Biochemist: The target is an ASCH domain-containing protein from Eubacteriales: MRTVLLSLKPEVFQNVLSGKKIYEHRKVFPDGPVTAYIYISRPVQALAGIMYLRNKKEIIEWEKTYKDDCTALERIDEYLKHHKVAMEIQKFQNTTSVSLDKIKKVFSK

The starting binder is a nanobody, numbered sequentially along its chain: QVQLVESGGGLVQAEGSLRLSCLVSGDSISNYIVGWYRQAPGKQREFVARIDLVGGTDYADSVRGRFTISKDNSKKTLYLQMGSLQPEDTAVYYCRLGFASGYWGQGTQVTVSS

The two are predicted to dock like this:
């Protein structure tokens, strides 16, 4: 299990909370499950909780899966401008269960 | 292992009511988008209702005002209160937890007679 710190824009985070966002897209992810501490960027500038990510996928492989769906292909091409991989959001744990001491311990060297 | 078990289905007359329950084991339901779906014979599974991570609810237009979704995090249970039932509500009802690859229950049959 790898632990990372990820930043999300407030509007992107709202999509997680409502269930509109079901994948996290990046240039790179570690192999295997990822535990992501989520920081919300300006203007919120706060830690929100822990996002659990699994089932890493190469975004380019979705072109085969959705070869007959032009709308999906256009979205895939847009993601590929800046990203290579996506991970499924498994669950999200609110900040009230994440202490500042735990965060400092996980990310200190 | 997250497991979901529906109950409360059955045969009911039109305009009647039923309450479905979904008991979840293996994790807290507060960490997931939770919801109900249904599948009538020969049709695709369709969305019925959901509760998002901040308690916001959403309903399919066909059930809005007649069905109420709720949950009890301490009992790890999701509910669907179904009122003013009509024959077209006849289906297998499934509970679900998750975002993309979610967890599904086995389903409970609801049959509404005229």

Structural biologist: Every structure here, and every gain, loss or tie in binding, is computed rather than measured.

Biochemist: Does the binder substitution F99V improve the fit to the target?

Structural biologist: No, predicted binding becomes far worse. In the starting design, our baseline, F99 in CDR3 rests against target V16, I22, I89, Q90 and K91. With valine, the binder cannot be placed reliably. Such a short side chain probably cannot span that patch.

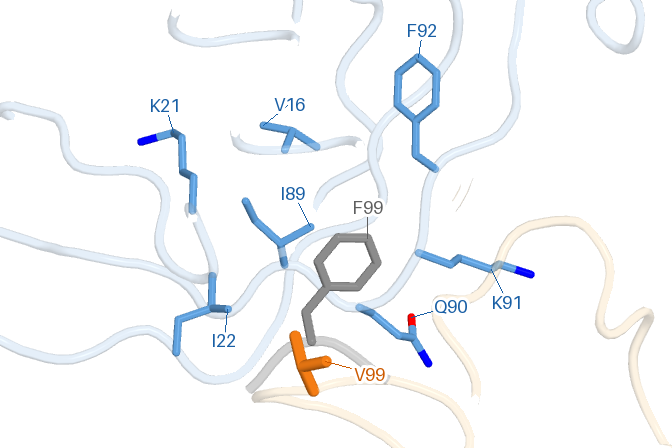
F99V near target V16, I22 and K91, with the old side chain gray, the new one orange and target residues blue. The close-ups each come from a single predicted structure, whose polar contacts are dashed; the description keeps to bonds found in a majority of the models.

Biochemist: Does G98T bring about stronger binding?

Structural biologist: No, predicted binding weakens sharply, and the binding position becomes uncertain. G98 makes no consistent target contact, so contacts don't explain this. Glycine may allow CDR3 a shape that branched threonine resists.

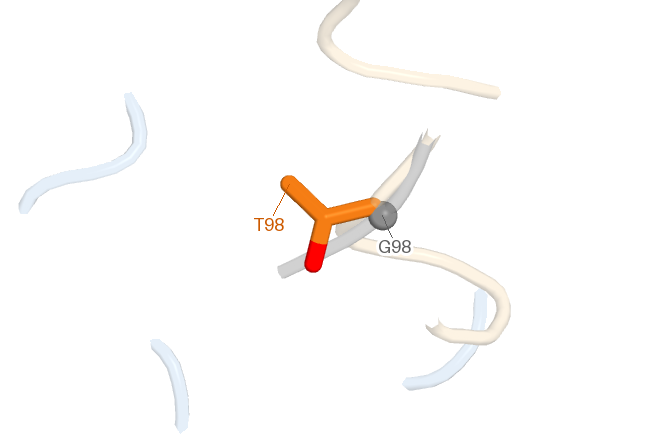
G98T overlaid on the baseline's pose, with no target residue close enough to draw.

Biochemist: Is the F99L mutant a stronger binder than the baseline?

Structural biologist: No, it is predicted to be much weaker, with no dependable pose. Leucine is longer than valine but lacks phenylalanine's broad, flat ring, which suggests that hydrophobicity alone is not enough here.

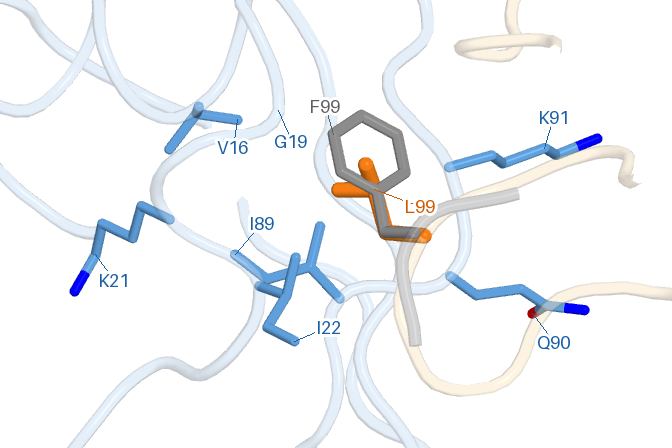
F99L near target V16, I22, I89 and K91.

Biochemist: Is L53F/F99A worse at binding?

Structural biologist: Yes, far worse in the prediction, and its placement is unresolved. L53 in CDR2 normally touches target L17 and F92 and forms a backbone hydrogen bond with L17. Losing the ring at 99 could explain the whole drop, so L53F cannot be judged separately.

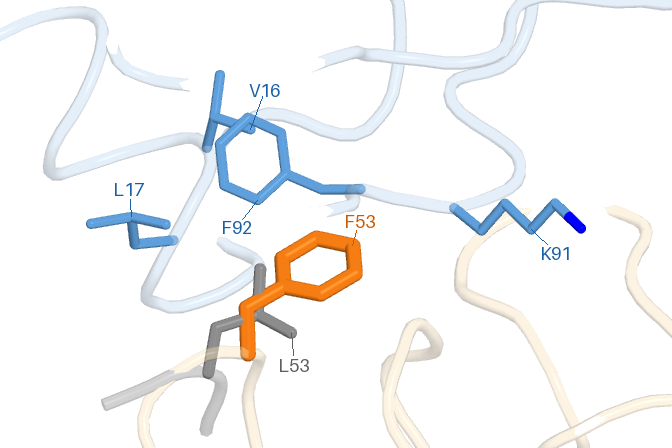
L53F near target L17 and F92.

Biochemist: How does S101N bind compared with the baseline?

Structural biologist: About equally well, by prediction, so serine stays. S101 in CDR3 hydrogen-bonds to target E88. Asparagine keeps that bond, leans on E88 and adds a hydrogen bond with target R54 involving the backbone. These additions may merely repay the cost of shedding water.

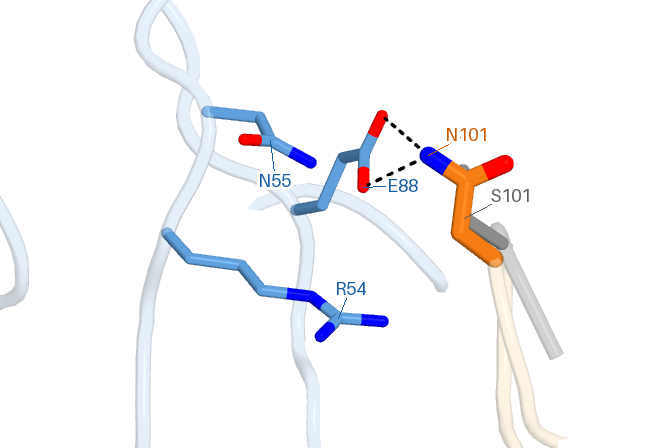
S101N near target R54, N55 and E88.

Biochemist: Does F99W leave affinity intact?

Structural biologist: Predicted affinity actually increases, and this mutant becomes the baseline. Tryptophan keeps phenylalanine's contacts, reaches target F92 and hydrogen-bonds to the backbone of target V16. Its larger ring and NH donor seem to outweigh the loss of two contacts elsewhere, binder N31 against target F92 and binder I33 against target G19.

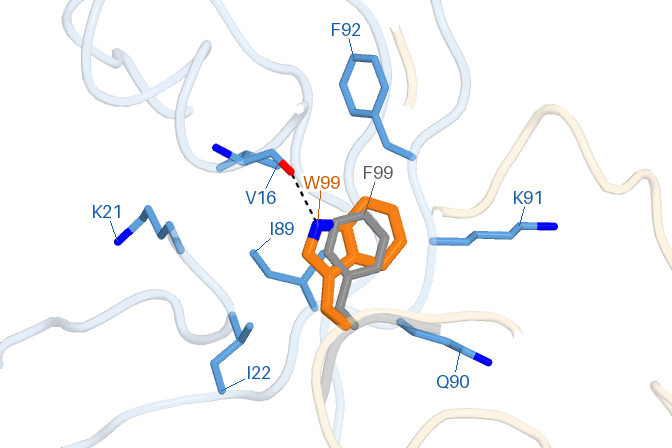
F99W near target V16, I22, K91 and F92.

Biochemist: Does Y32F/S101Y improve complementarity?

Structural biologist: Yes, predicted binding improves, and both substitutions join the baseline. In CDR1, F32 lies against target K91 as tyrosine did. Y101 trades serine's hydrogen bond to E88 for packing against target R54, E88 and Q90, whose long side chains can support a ring, plus a backbone hydrogen bond with target I89. The contacts change more at 101, but neither substitution is isolated, so the credit belongs to the pair.

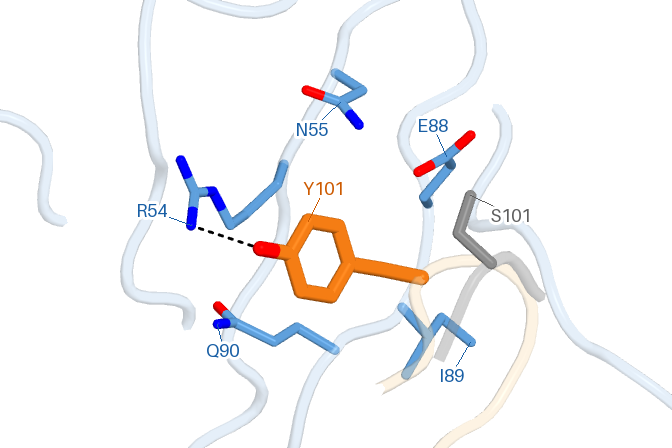
S101Y near target R54, E88, I89 and Q90.

Biochemist: Does L53P strengthen binding?

Structural biologist: No, computed binding falls steeply, and no trustworthy pose emerges. Proline has no backbone NH and constrains the loop, so it may disrupt the backbone bond to target L17, besides removing the leucine that covers target L17 and F92.

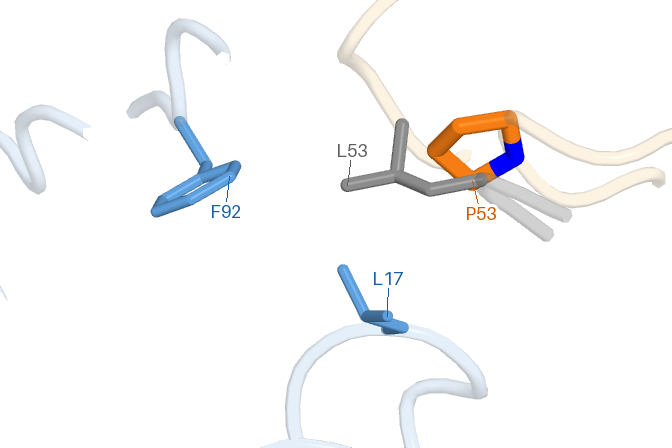
L53P overlaid on the baseline's pose, near target L17 and F92.

Biochemist: Is I33L a stronger binder?

Structural biologist: Yes, it is predicted to be stronger and becomes the baseline. I33 in CDR1 only grazes target V16 through G19, whereas leucine settles against G19. Branching one carbon farther out may help it reach a spot left open by glycine's lack of a side chain.

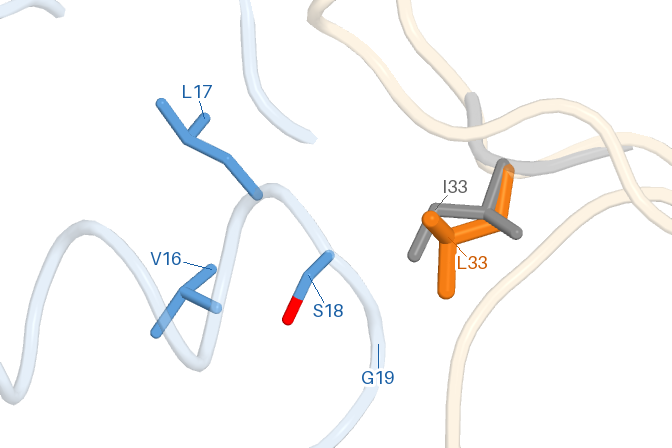
I33L near target V16, L17, S18 and G19.

Biochemist: Is D52F/A100G worse than the baseline?

Structural biologist: Yes, predicted binding is much worse, with no reliable placement. D52 in CDR2 sits against target S18. A100 in CDR3 touches target I22, Y23 and E88, and by now shares a backbone hydrogen bond with I22. A ring could crowd the first site and glycine could loosen the second, but their effects cannot be separated.

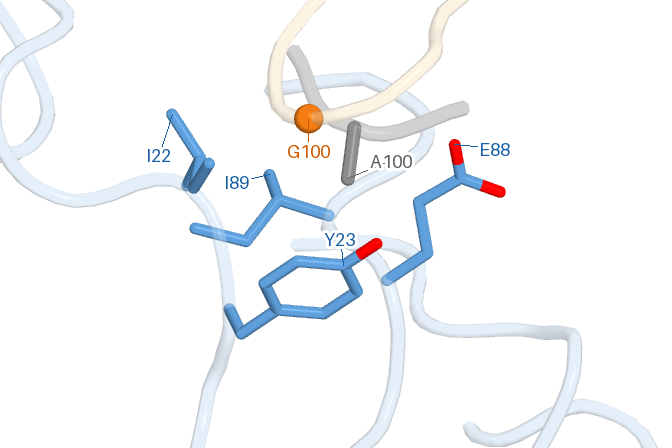
A100G near target I22, Y23 and E88.

Biochemist: How does Y101W compare?

Structural biologist: It is expected to bind far more weakly. Tryptophan still meets target R54, E88 and Q90, but loses tyrosine's current contact with target N55 and the backbone bond to I89. Binder A100 also loses its bond to I22. The bulkier ring may push CDR3 out of alignment.

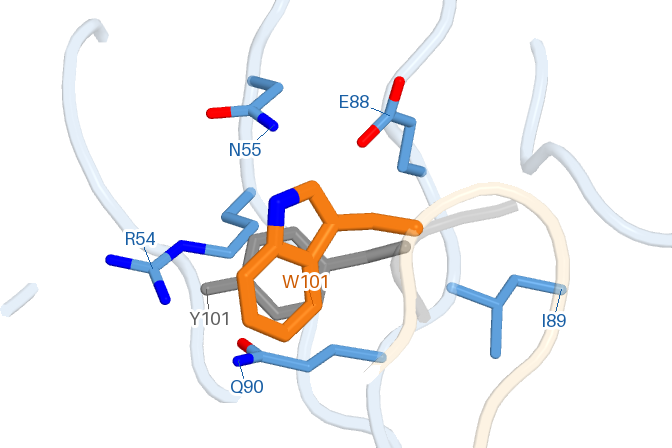
Y101W near target R54, N55, E88 and I89.

Biochemist: Does D27P/Y101M preserve affinity?

Structural biologist: No, predicted affinity drops heavily, and the pose is in doubt. Proline removes the charge that lets D27 in CDR1 form a salt bridge with target K91, while flexible methionine replaces the ring at 101. Either could be responsible.

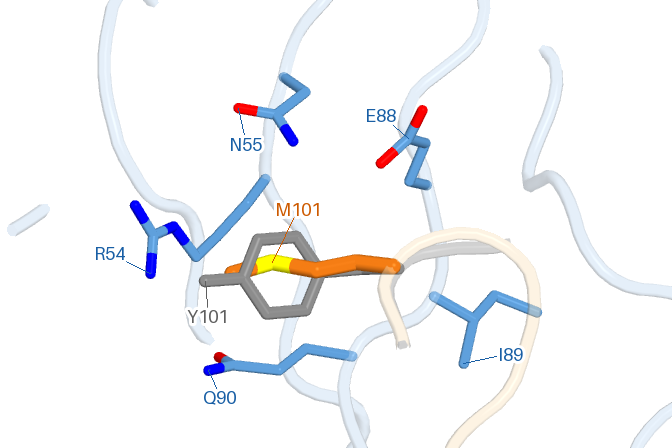
Y101M near target R54, E88 and Q90.

Biochemist: Does Y101L improve the fit?

Structural biologist: No, modelled binding worsens greatly. Like tryptophan, leucine touches target R54, E88 and Q90 but loses N55 and the backbone bond to I89. With larger and smaller residues both falling short, tyrosine's particular shape, and perhaps its hydroxyl, seems to matter.

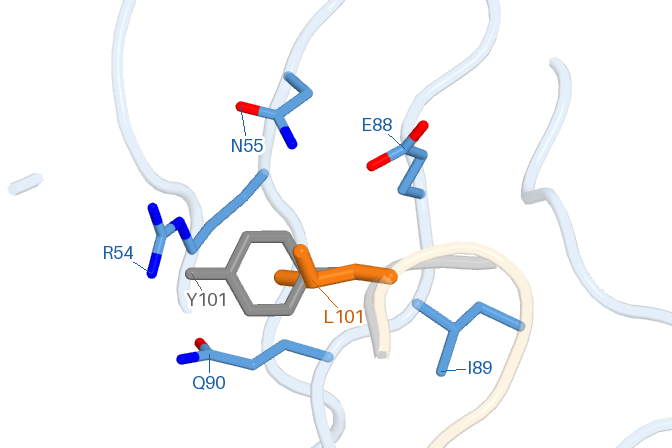
Y101L near target R54, N55, E88 and I89.

Biochemist: Does R50K/Y101L give stronger binding than the baseline?

Structural biologist: No, predicted binding is far weaker. R50 in CDR2 only brushes target S18, while lysine hydrogen-bonds to its backbone. But L101 shows the same losses as before, and the bond from binder A100 to target I22 goes too. The lysine does not make up for Y101L, and its effect alone is unknown.

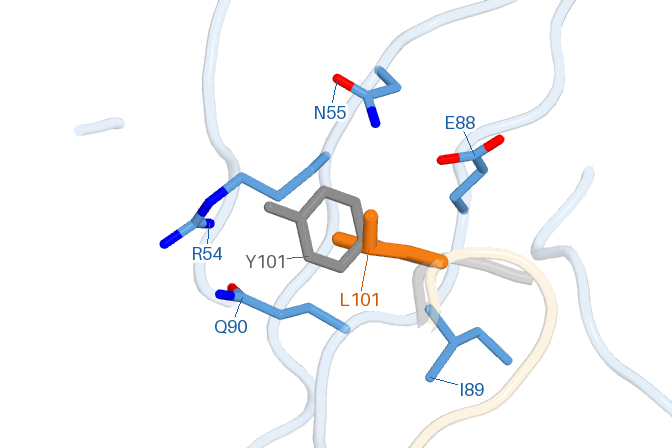
Y101L, from R50K/Y101L, near target R54, E88 and Q90.

Biochemist: Is D52Y a stronger binder?

Structural biologist: No, it is computed to be much weaker and cannot be positioned with confidence. A large ring may not fit where the compact aspartate meets target S18, or the loop may need the charge. That suggests D52F could have hurt the earlier double mutant too.

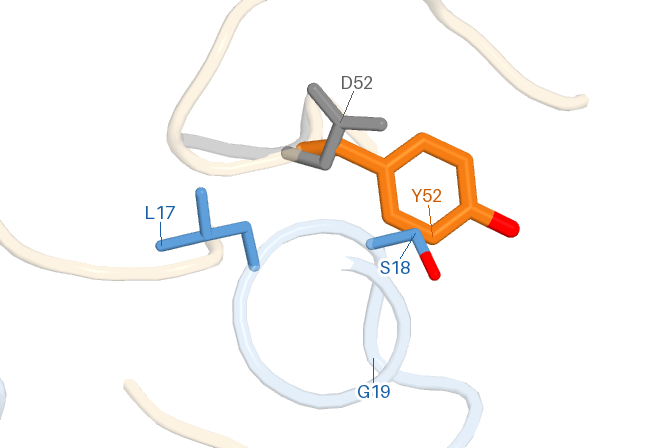
D52Y overlaid on the baseline's pose, near target L17, S18 and G19.

Biochemist: Is D52N/Y101R worse at binding?

Structural biologist: Yes, far worse by prediction. N52 keeps the contact with target S18. R101 gains a salt bridge to target E88 but comes close to the like charge of target K57. Tyrosine's packing and the backbone bonds to target I89 and I22 disappear. Those losses and the repulsion plausibly outweigh the bridge, though D52N may contribute.

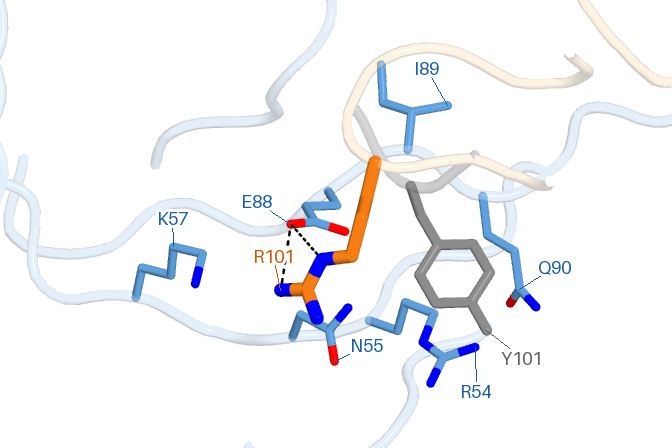
Y101R near target R54, K57 and E88.

Biochemist: How does D27S bind relative to the baseline?

Structural biologist: More weakly, the prediction says, so aspartate stays. Neutral serine loses the salt bridge to target K91 and makes no lasting target contact. Binder N31 shifts its packing from target K91 to F92, and binder V54 loses touch with target L17. The charge pair probably helps hold this edge in place.

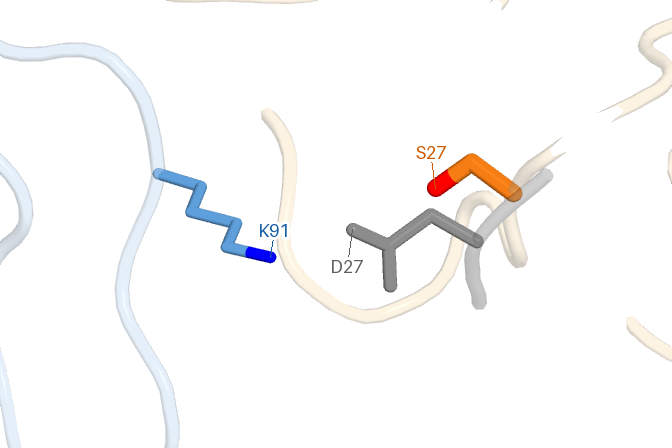
D27S near target K91.

Biochemist: Which design comes out best overall?

Structural biologist: The one carrying Y32F/I33L/F99W/S101Y. It is predicted to bind far better than the start, though its modelled interface is only moderately certain: QVQLVESGGGLVQAEGSLRLSCLVSGDSISNFLVGWYRQAPGKQREFVARIDLVGGTDYADSVRGRFTISKDNSKKTLYLQMGSLQPEDTAVYYCRLGWAYGYWGQGTQVTVSS

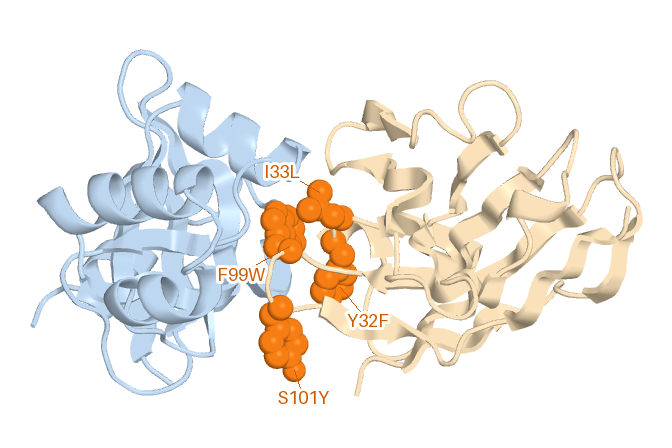
The final complex, with the target pale blue, the binder pale orange and the side chains that differ from the start as orange spheres.

Biochemist: What does this target want from a binder?

Structural biologist: The predictions favor an interface centered on CDR3. Position 99 needs a large aromatic residue, preferably tryptophan, to cover target V16, I22 and I89 through F92. Position 101 favors tyrosine against target R54, N55, E88 and Q90. Between them, A100 lies against target I22 and Y23, and nearby binder Y103 hydrogen-bonds to Q90.

In CDR1, they favor an acidic residue at 27 and a ring at 32, both meeting target K91, and leucine at 33 against target G19. CDR2 does well with compact D52 by target S18 and hydrophobic L53 by target L17. Binder N31, L53, A100 and Y101 supply backbone hydrogen bonds worth preserving.

They disfavor aliphatic residues at 99, threonine for G98, proline at 53, a bulky ring at 52, losing the charge at 27, and replacing Y101 with tryptophan, leucine or probably arginine.